# Nanobody design against an L7Ae-family protein

The target is a bacterial ribosomal protein L7Ae/L30e/S12e/Gadd45 domain-containing protein, or possibly one domain of it.

Target sequence: MDDIIRLAYKAGKLSIGRTQVMKSINRSKLIIMTYDFSSKEKFVKMFKKLGKSFLIIKKSKFQLGEVLNRDEVGIISINDENFFKLLKRRLEDDMVGCWAGSELSWDSKQ

Its site includes a strand running from F54 to I57, flanked by helices carrying V44 and K48, F84 to E92, and W106 and D107. The binder is a 122-residue nanobody, numbered sequentially rather than by an antibody scheme.

Starting sequence: QVQLQESGGGSVQAGGSLTLSCAASGYTISPSAMGWFRQAPGKENEGVAAIDTYDGSITYADSVKGRFTISRDNAKDTVYLRMNSLKPEDTAIYYCASVTSVYGLGLRKTYWGQGTQVTVSS

Co-folded model of the target and the binder:
């Protein structure tokens, strides 16, 4: 995943940080937030409402910054269809799995 | 890869308390939800408590509301289930579960722990 993110960055196909991500939101294909992104809950609610795809990675802001040779980075957006498809394919190796046999599920938390 | 390790199970008298822990490791995508299920002998799996790790919302089964508390430590990737006022009906194998998902893409995977036995004696 980090290799695809670096390539997209070098190609000028990432928005980095809250301001750029929001300015480019209509072009966004996938939004990535770090687990310690301080505004995470606010942005999750907003991205759900806007119908945008997103995930939270097991990296700190410092670690994602290191991937990009920058200071702290808590949020990025992939805006390019080709880099998005590459990343989506890597993510699809994680198969859909559901826990069985209960009234209580993650989907029922609505 | 993703591993869930439960601990804290055991035997206790009715009215007693136990705290279960579940440590998650080996993931590159943070869980979107974590929680606890239980299975009593001869019964189907039952959801007990869950926490949405994106917005912090919590859900309990009606049978445990007011007695059980789920909590999470983001720094340690650990979820806890504090069980108070235990009843013989709470006797079961308790399983930790973790859901990894990419919102909006229909990509989702559930990981399960191996389970920890809780036995409540009358």
């Amino acid at each position: 995943m980090d290799d695809i993110i670096r390539l997209a960055y070098k190609a000028g196909k990432l928005s980095i940080g809250r301001t750029q991500v929001m300015k480019s939101i209509n072009r966004s294909k996938l939004i990535i937030m770090t687990y310690d992104f301080s505004s995470k809950e606010k942005f999750v609610k907003m991205f759900k409402k806007l119908g945008k795809s997103f995930l939270i990675i097991k990296k700190s802001k410092f670690q994602l910054g290191e991937v990009l040779n920058r200071d702290e980075v808590g949020i990025i957006s992939i805006n390019d269809e080709n880099f998005f498809k590459l990343l989506k394919r890597r993510l699809e190796d994680d198969m859909v799995g559901c826990w069985a046999g209960s009234e209580l599920s993650w989907d029922s938390k609505q | 890869q993703v591993q869930l390790q439960e601990s804290g199970g055991g035997s206790v008298q009715a009215g007693g308390s136990l705290t279960l822990s579940c440590a998650a490791s080996g993931y590159t995508i943070s869980p979107s939800a974590m929680g606890w299920f239980r299975q009593a002998p001869g019964k189907e799996n039952e959801g007990v408590a869950a926490i949405d790790t994106y917005d912090g919302s919590i859900t309990y089964a009606d049978s445990v509301k007011g007695r059980f508390t789920i909590s999470r430590d983001n720094a340690k990737d650990t979820v806890y289930l504090r069980m108070n006022s235990l009843k013989p009906e709470d006797t079961a194998i308790y399983y930790c579960a973790s859901v990894t998902s990419v919102y909006g893409l229909g990509l989702r995977k559930t990981y399960w722990g191996q389970g920890t036995q809780v036995t409540v004696s009358s």

All structures and binding effects described here are computed predictions, and none has been measured. Each design is built on and compared with the best so far, called the reference. Replacements are always in the binder.

## Across the three CDRs

What happens with M34I in CDR1 and Y54W in CDR2? M34 only grazes the target's W106, while Y54 rests on the target's V44, F54 and I56. The design is expected to be a stronger binder and becomes the reference. I34 makes no steady contact, and W54 keeps the tyrosine's partners while adding the target's K48. The larger ring plausibly covers more nonpolar surface, though neither replacement is tested alone.

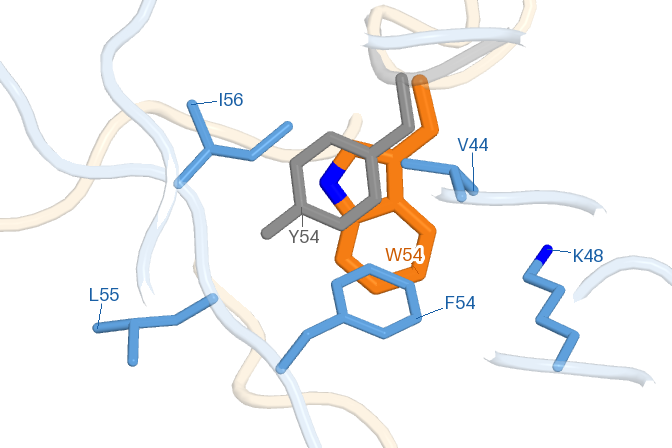
Y54W beside the target's V44, K48, F54 and I56, with the old side chain gray, the new one orange and target residues blue. Here and below, any dashes link polar atoms that lie close in one sampled model; the text goes by what most predictions agree on, which may be fewer bonds.

How does CDR3 take S101F with L107S? S101 brushes the target's L55, and L107 lies against its E92 and M95. The pair is predicted to be very harmful. No reliable pose emerges, so the new contacts are unknown. Added bulk at 101, lost nonpolar surface at 107, or both could be responsible.

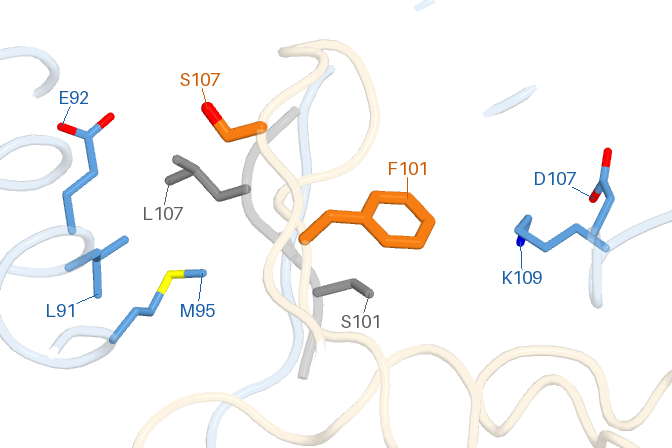
L107S and S101F, with the target's L91, E92 and M95.

What about T59I, at a CDR2 threonine with no steady target contact? This replacement is predicted to be harmless, with no clear gain, and the reference stays. I59 reaches the target's W106, and the binder's T110 meets its W99. Extra contacts evidently need not improve a design.

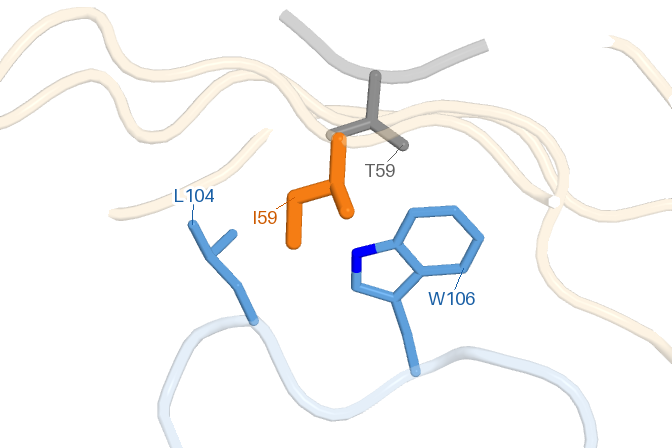
T59I near the target's L104 and W106.

Next is G104P, where a CDR3 glycine skims the target's S53: what does proline do? A much weaker binder is expected. P104 does press against S53, so lost contact is not the explanation. Proline restricts the backbone and lacks an amide hydrogen, and the loop may need a shape that glycine permits.

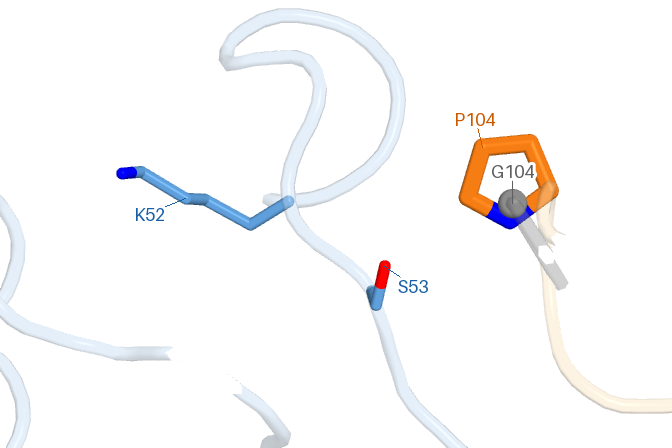
G104P beside the target's K52 and S53.

## CDR1 and the target's strand

What follows from S30I? The serine touches the target's I56, shares a backbone hydrogen bond with it, and also bonds to the I57 backbone. Predicted binding is about unchanged, so the reference stands. In a shifted pose, I30 keeps the I56 bond and contacts the target's Y35, I56, I57 and K58. This packing, with a few new CDR3 contacts, may merely offset the lost bond to I57.

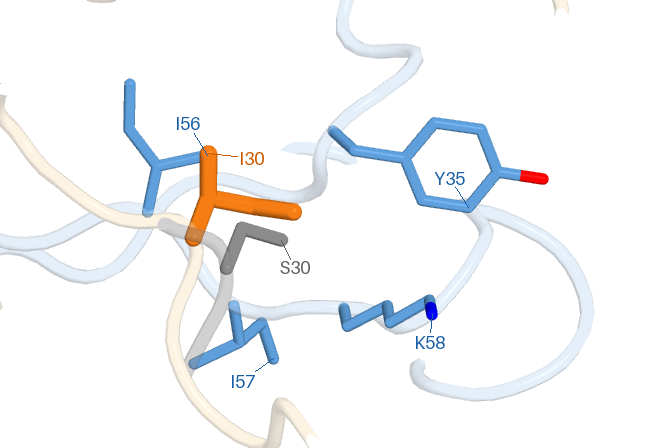
S30I among the target's Y35, I56, I57 and K58.

Y27 leans on the target's K58, so what does Y27R do? It is predicted to be harmless, though no improvement. R27 hardly reaches the like-charged lysine, while the binder's framework residue D77 now packs against it. The tyrosine's contact seems dispensable.

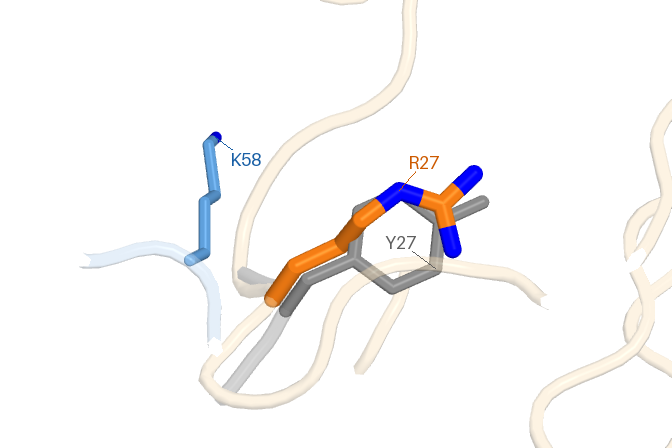
Y27R next to the target's K58.

## CDR3 and the CDR2 aromatic

What if L105V and L107E come together? L105 sits on the target's S53 and F84, and L107 on its E92 and M95. The result is expected to be a far weaker binder. All four contacts give way to the target's K88, which V105 touches and E107 only grazes, and the binder's W54 loses the target's K48. Valine may be too short and glutamate repelled by E92, but their effects cannot be separated.

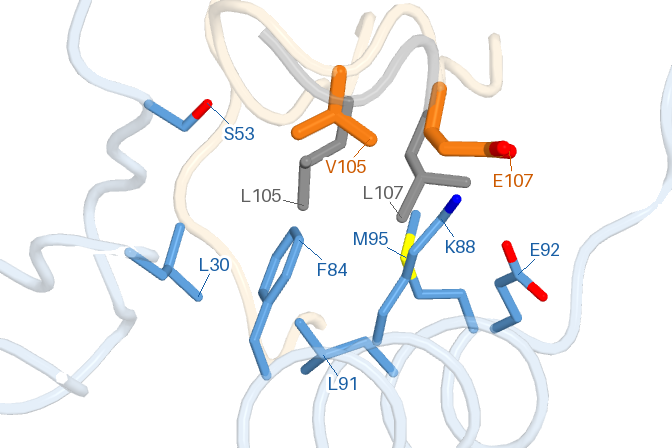
L107E and L105V, with the target's S53, F84, K88, E92 and M95.

And W54F with L105A? The tryptophan covers the target's V44, K48, F54 and I56, and the leucine its S53 and F84. This combination is predicted to be harmful. The pose moves, the new phenylalanine misses K48, and A105 trades its packing for a backbone hydrogen bond to the target's K88. Both side chains bury less surface, so either could account for the decline.

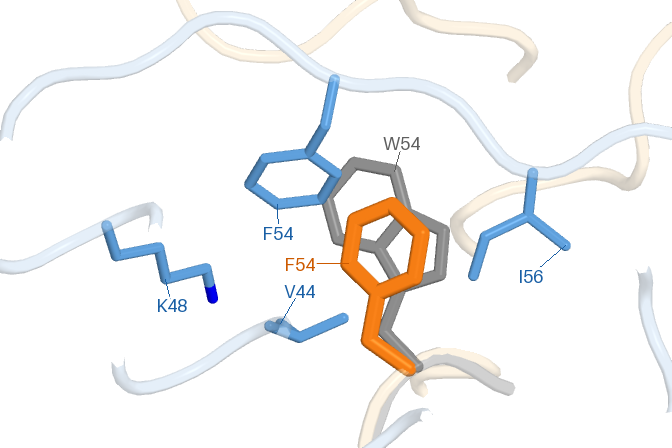
W54F against the target's V44, K48, F54 and I56.

How does L107F fare alone, replacing the leucine on the target's E92 and M95? The expectation is a weaker binder. F107 keeps E92 but exchanges M95 for L91, and the binder's W54 loses the target's K48. Being nonpolar is apparently not enough, and leucine's shape probably fits better.

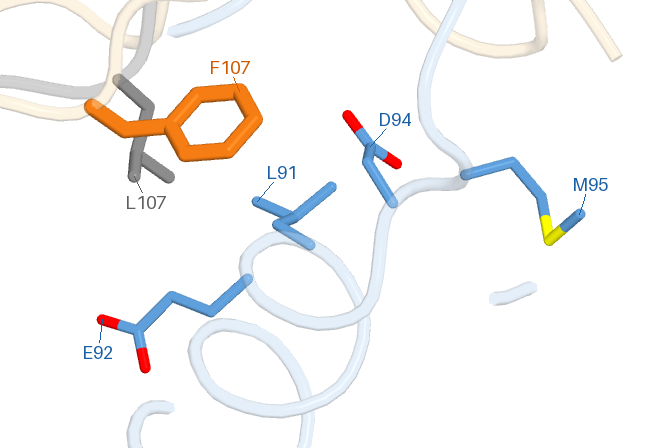
L107F near the target's L91, E92 and M95.

## CDR3 at positions 103 and 108

The binder's Y103 lies on the target's K48 and F54 and shares a backbone hydrogen bond with F54. What does Y103S bring? It is predicted to be harmful. S103 retains the bond and touches F54 but cannot reach K48, and the binder's I29 leaves the target's L55. The backbone bond alone seems insufficient.

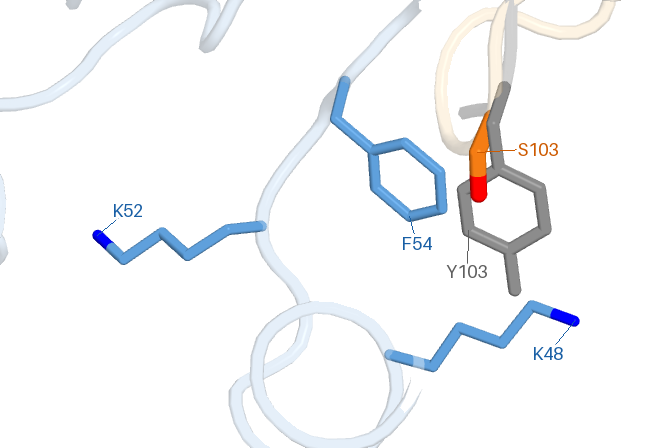
Y103S with the target's K48, K52 and F54.

Does R108K matter, given that the arginine touches the target's E103 and forms a salt bridge with its D107? The replacement is predicted to be harmless and leaves the reference in place. K108 loses both interactions and only brushes the target's M95 and C98. The bridge may be worth little, as is common where water competes for charges.

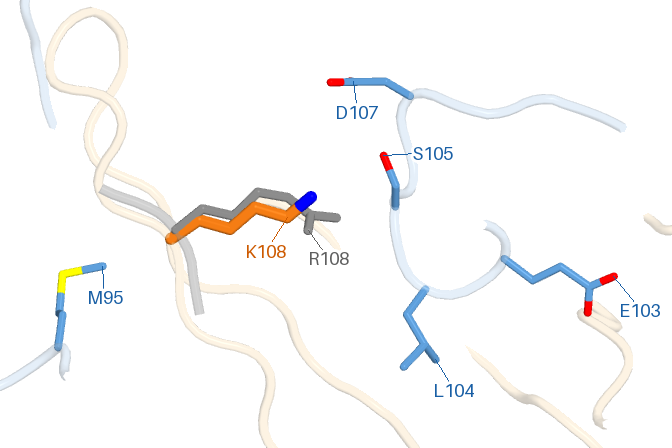
R108K with the target's M95, E103 and D107.

What does Y103W do in place of the tyrosine on the target's K48 and F54? Binding is expected to be neither stronger nor weaker. W103 preserves both contacts and the backbone bond, so a larger ring appears to fit without adding anything.

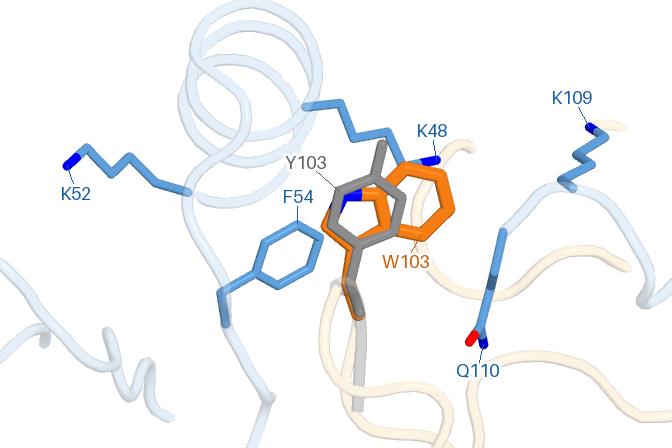
Y103W beside the target's K48, K52 and F54.

And Y103L, against the same two target residues? This design is expected to be a much weaker binder. L103 still touches K48 and F54, but the pose shifts, and a backbone bond to the target's S53 replaces the one to F54. A branched side chain may hold the loop in register less well than a flat ring.

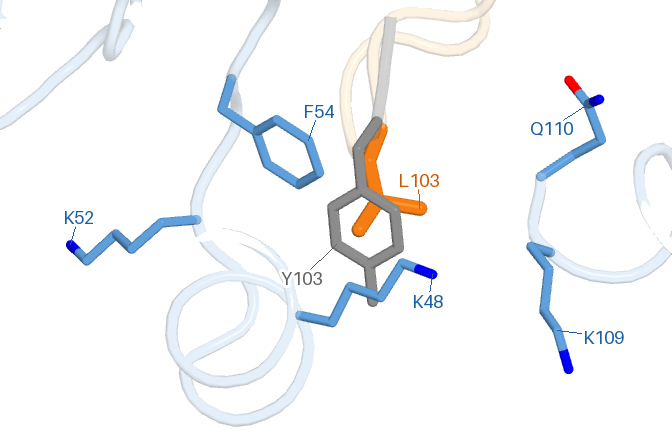
Y103L with the target's K48, K52 and F54.

What of Y103F, which removes the hydroxyl from that tyrosine on K48 and F54? The prediction is a harmless change, and the reference again stays. F103 keeps both contacts and the backbone bond. Taken together, the variants here suggest that the aromatic ring matters and the hydroxyl does not.

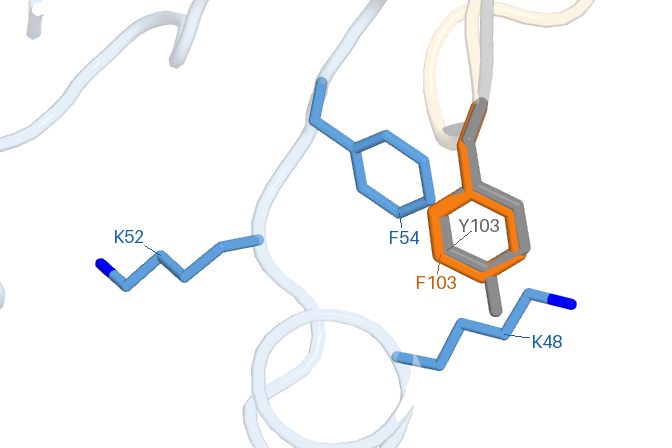
Y103F near the target's K48, K52 and F54.

## CDR1 and CDR3 side by side

What does S30Y make of the serine that touches the target's I56 and bonds to the I56 and I57 backbones? It is predicted to be helpful and is carried into the reference. Y30 keeps the I56 bond and spreads over the target's Y35, I56 and K58, while the binder's V99 meets the target's W106. Isoleucine made similar contacts without benefit, so the advantage may lie in how a broad ring fits this surface.

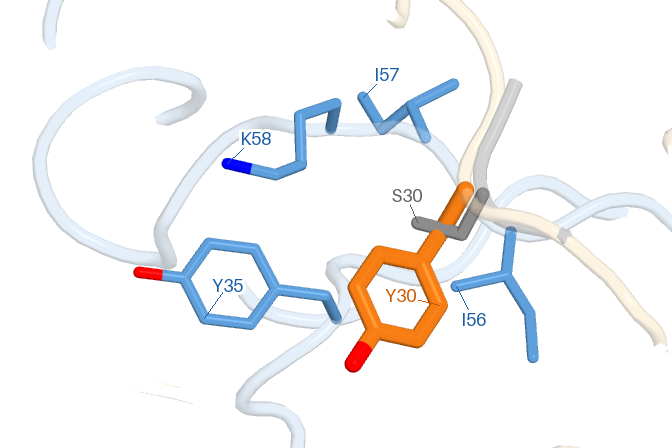
S30Y among the target's Y35, I56, I57 and K58.

How about T100V, at a CDR3 threonine resting on the target's M95? A stronger binder is expected, and this becomes the reference. Yet V100 scarcely touches M95, and the binder's I29 loses the target's L91. The contacts do not explain the gain, though swapping a hydroxyl for a methyl might suit the loop's own packing.

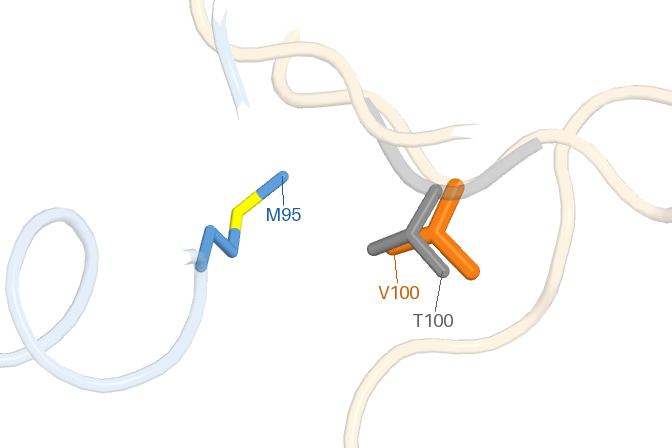
T100V beside the target's M95.

What comes of Y30G with L107R? Y30 now covers the target's Y35, I56, I57 and K58, and L107 its E92 and M95. The pair is predicted to be severely harmful. G30 retains only the backbone bond to I56, R107 finds no steady partner despite the target's acidic E92, and the binder's K109 loses M95. Packing disappears at both positions, so neither can be blamed alone.

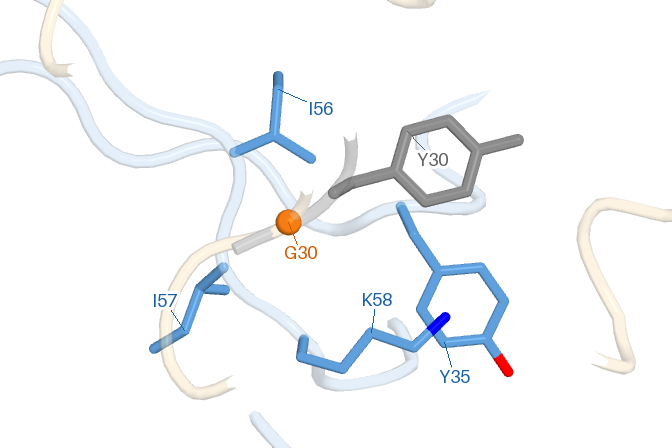
Y30G with the target's Y35, I56, I57 and K58.

## What the target asks of a binder

The best design carries S30Y, M34I, Y54W and T100V. It is expected to be a much stronger binder than the start, and its interface is modelled with confidence.

Final sequence: QVQLQESGGGSVQAGGSLTLSCAASGYTIYPSAIGWFRQAPGKENEGVAAIDTWDGSITYADSVKGRFTISRDNAKDTVYLRMNSLKPEDTAIYYCASVVSVYGLGLRKTYWGQGTQVTVSS

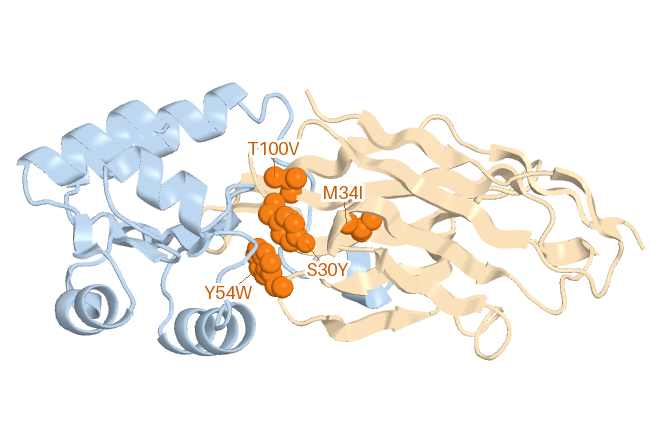
The final complex, with the target pale blue, the binder pale orange and side chains that differ from the start as orange spheres.

The predictions favor a binder that lines the target's strand with backbone hydrogen bonds, from binder positions 28, 30 and 103 to K58, I56 and F54. Aromatic side chains cover the surrounding surface: tyrosine at 30, any of tyrosine, phenylalanine or tryptophan at 103, and probably tryptophan at 54, whose benefit is seen only alongside M34I.

In CDR3, they favor valine at 100, glycine at 104, leucine at 107 against the target's E92 and M95, and, less certainly, leucine at 105 against its S53 and F84. Binder positions 27, 59 and 108 tolerate the replacements tried without gain.

The predictions argue against proline at 104, serine or leucine at 103, and phenylalanine at 107. Polar or charged residues at 107 and smaller ones at 105 also look unfavorable, though they appear only in combination with other replacements.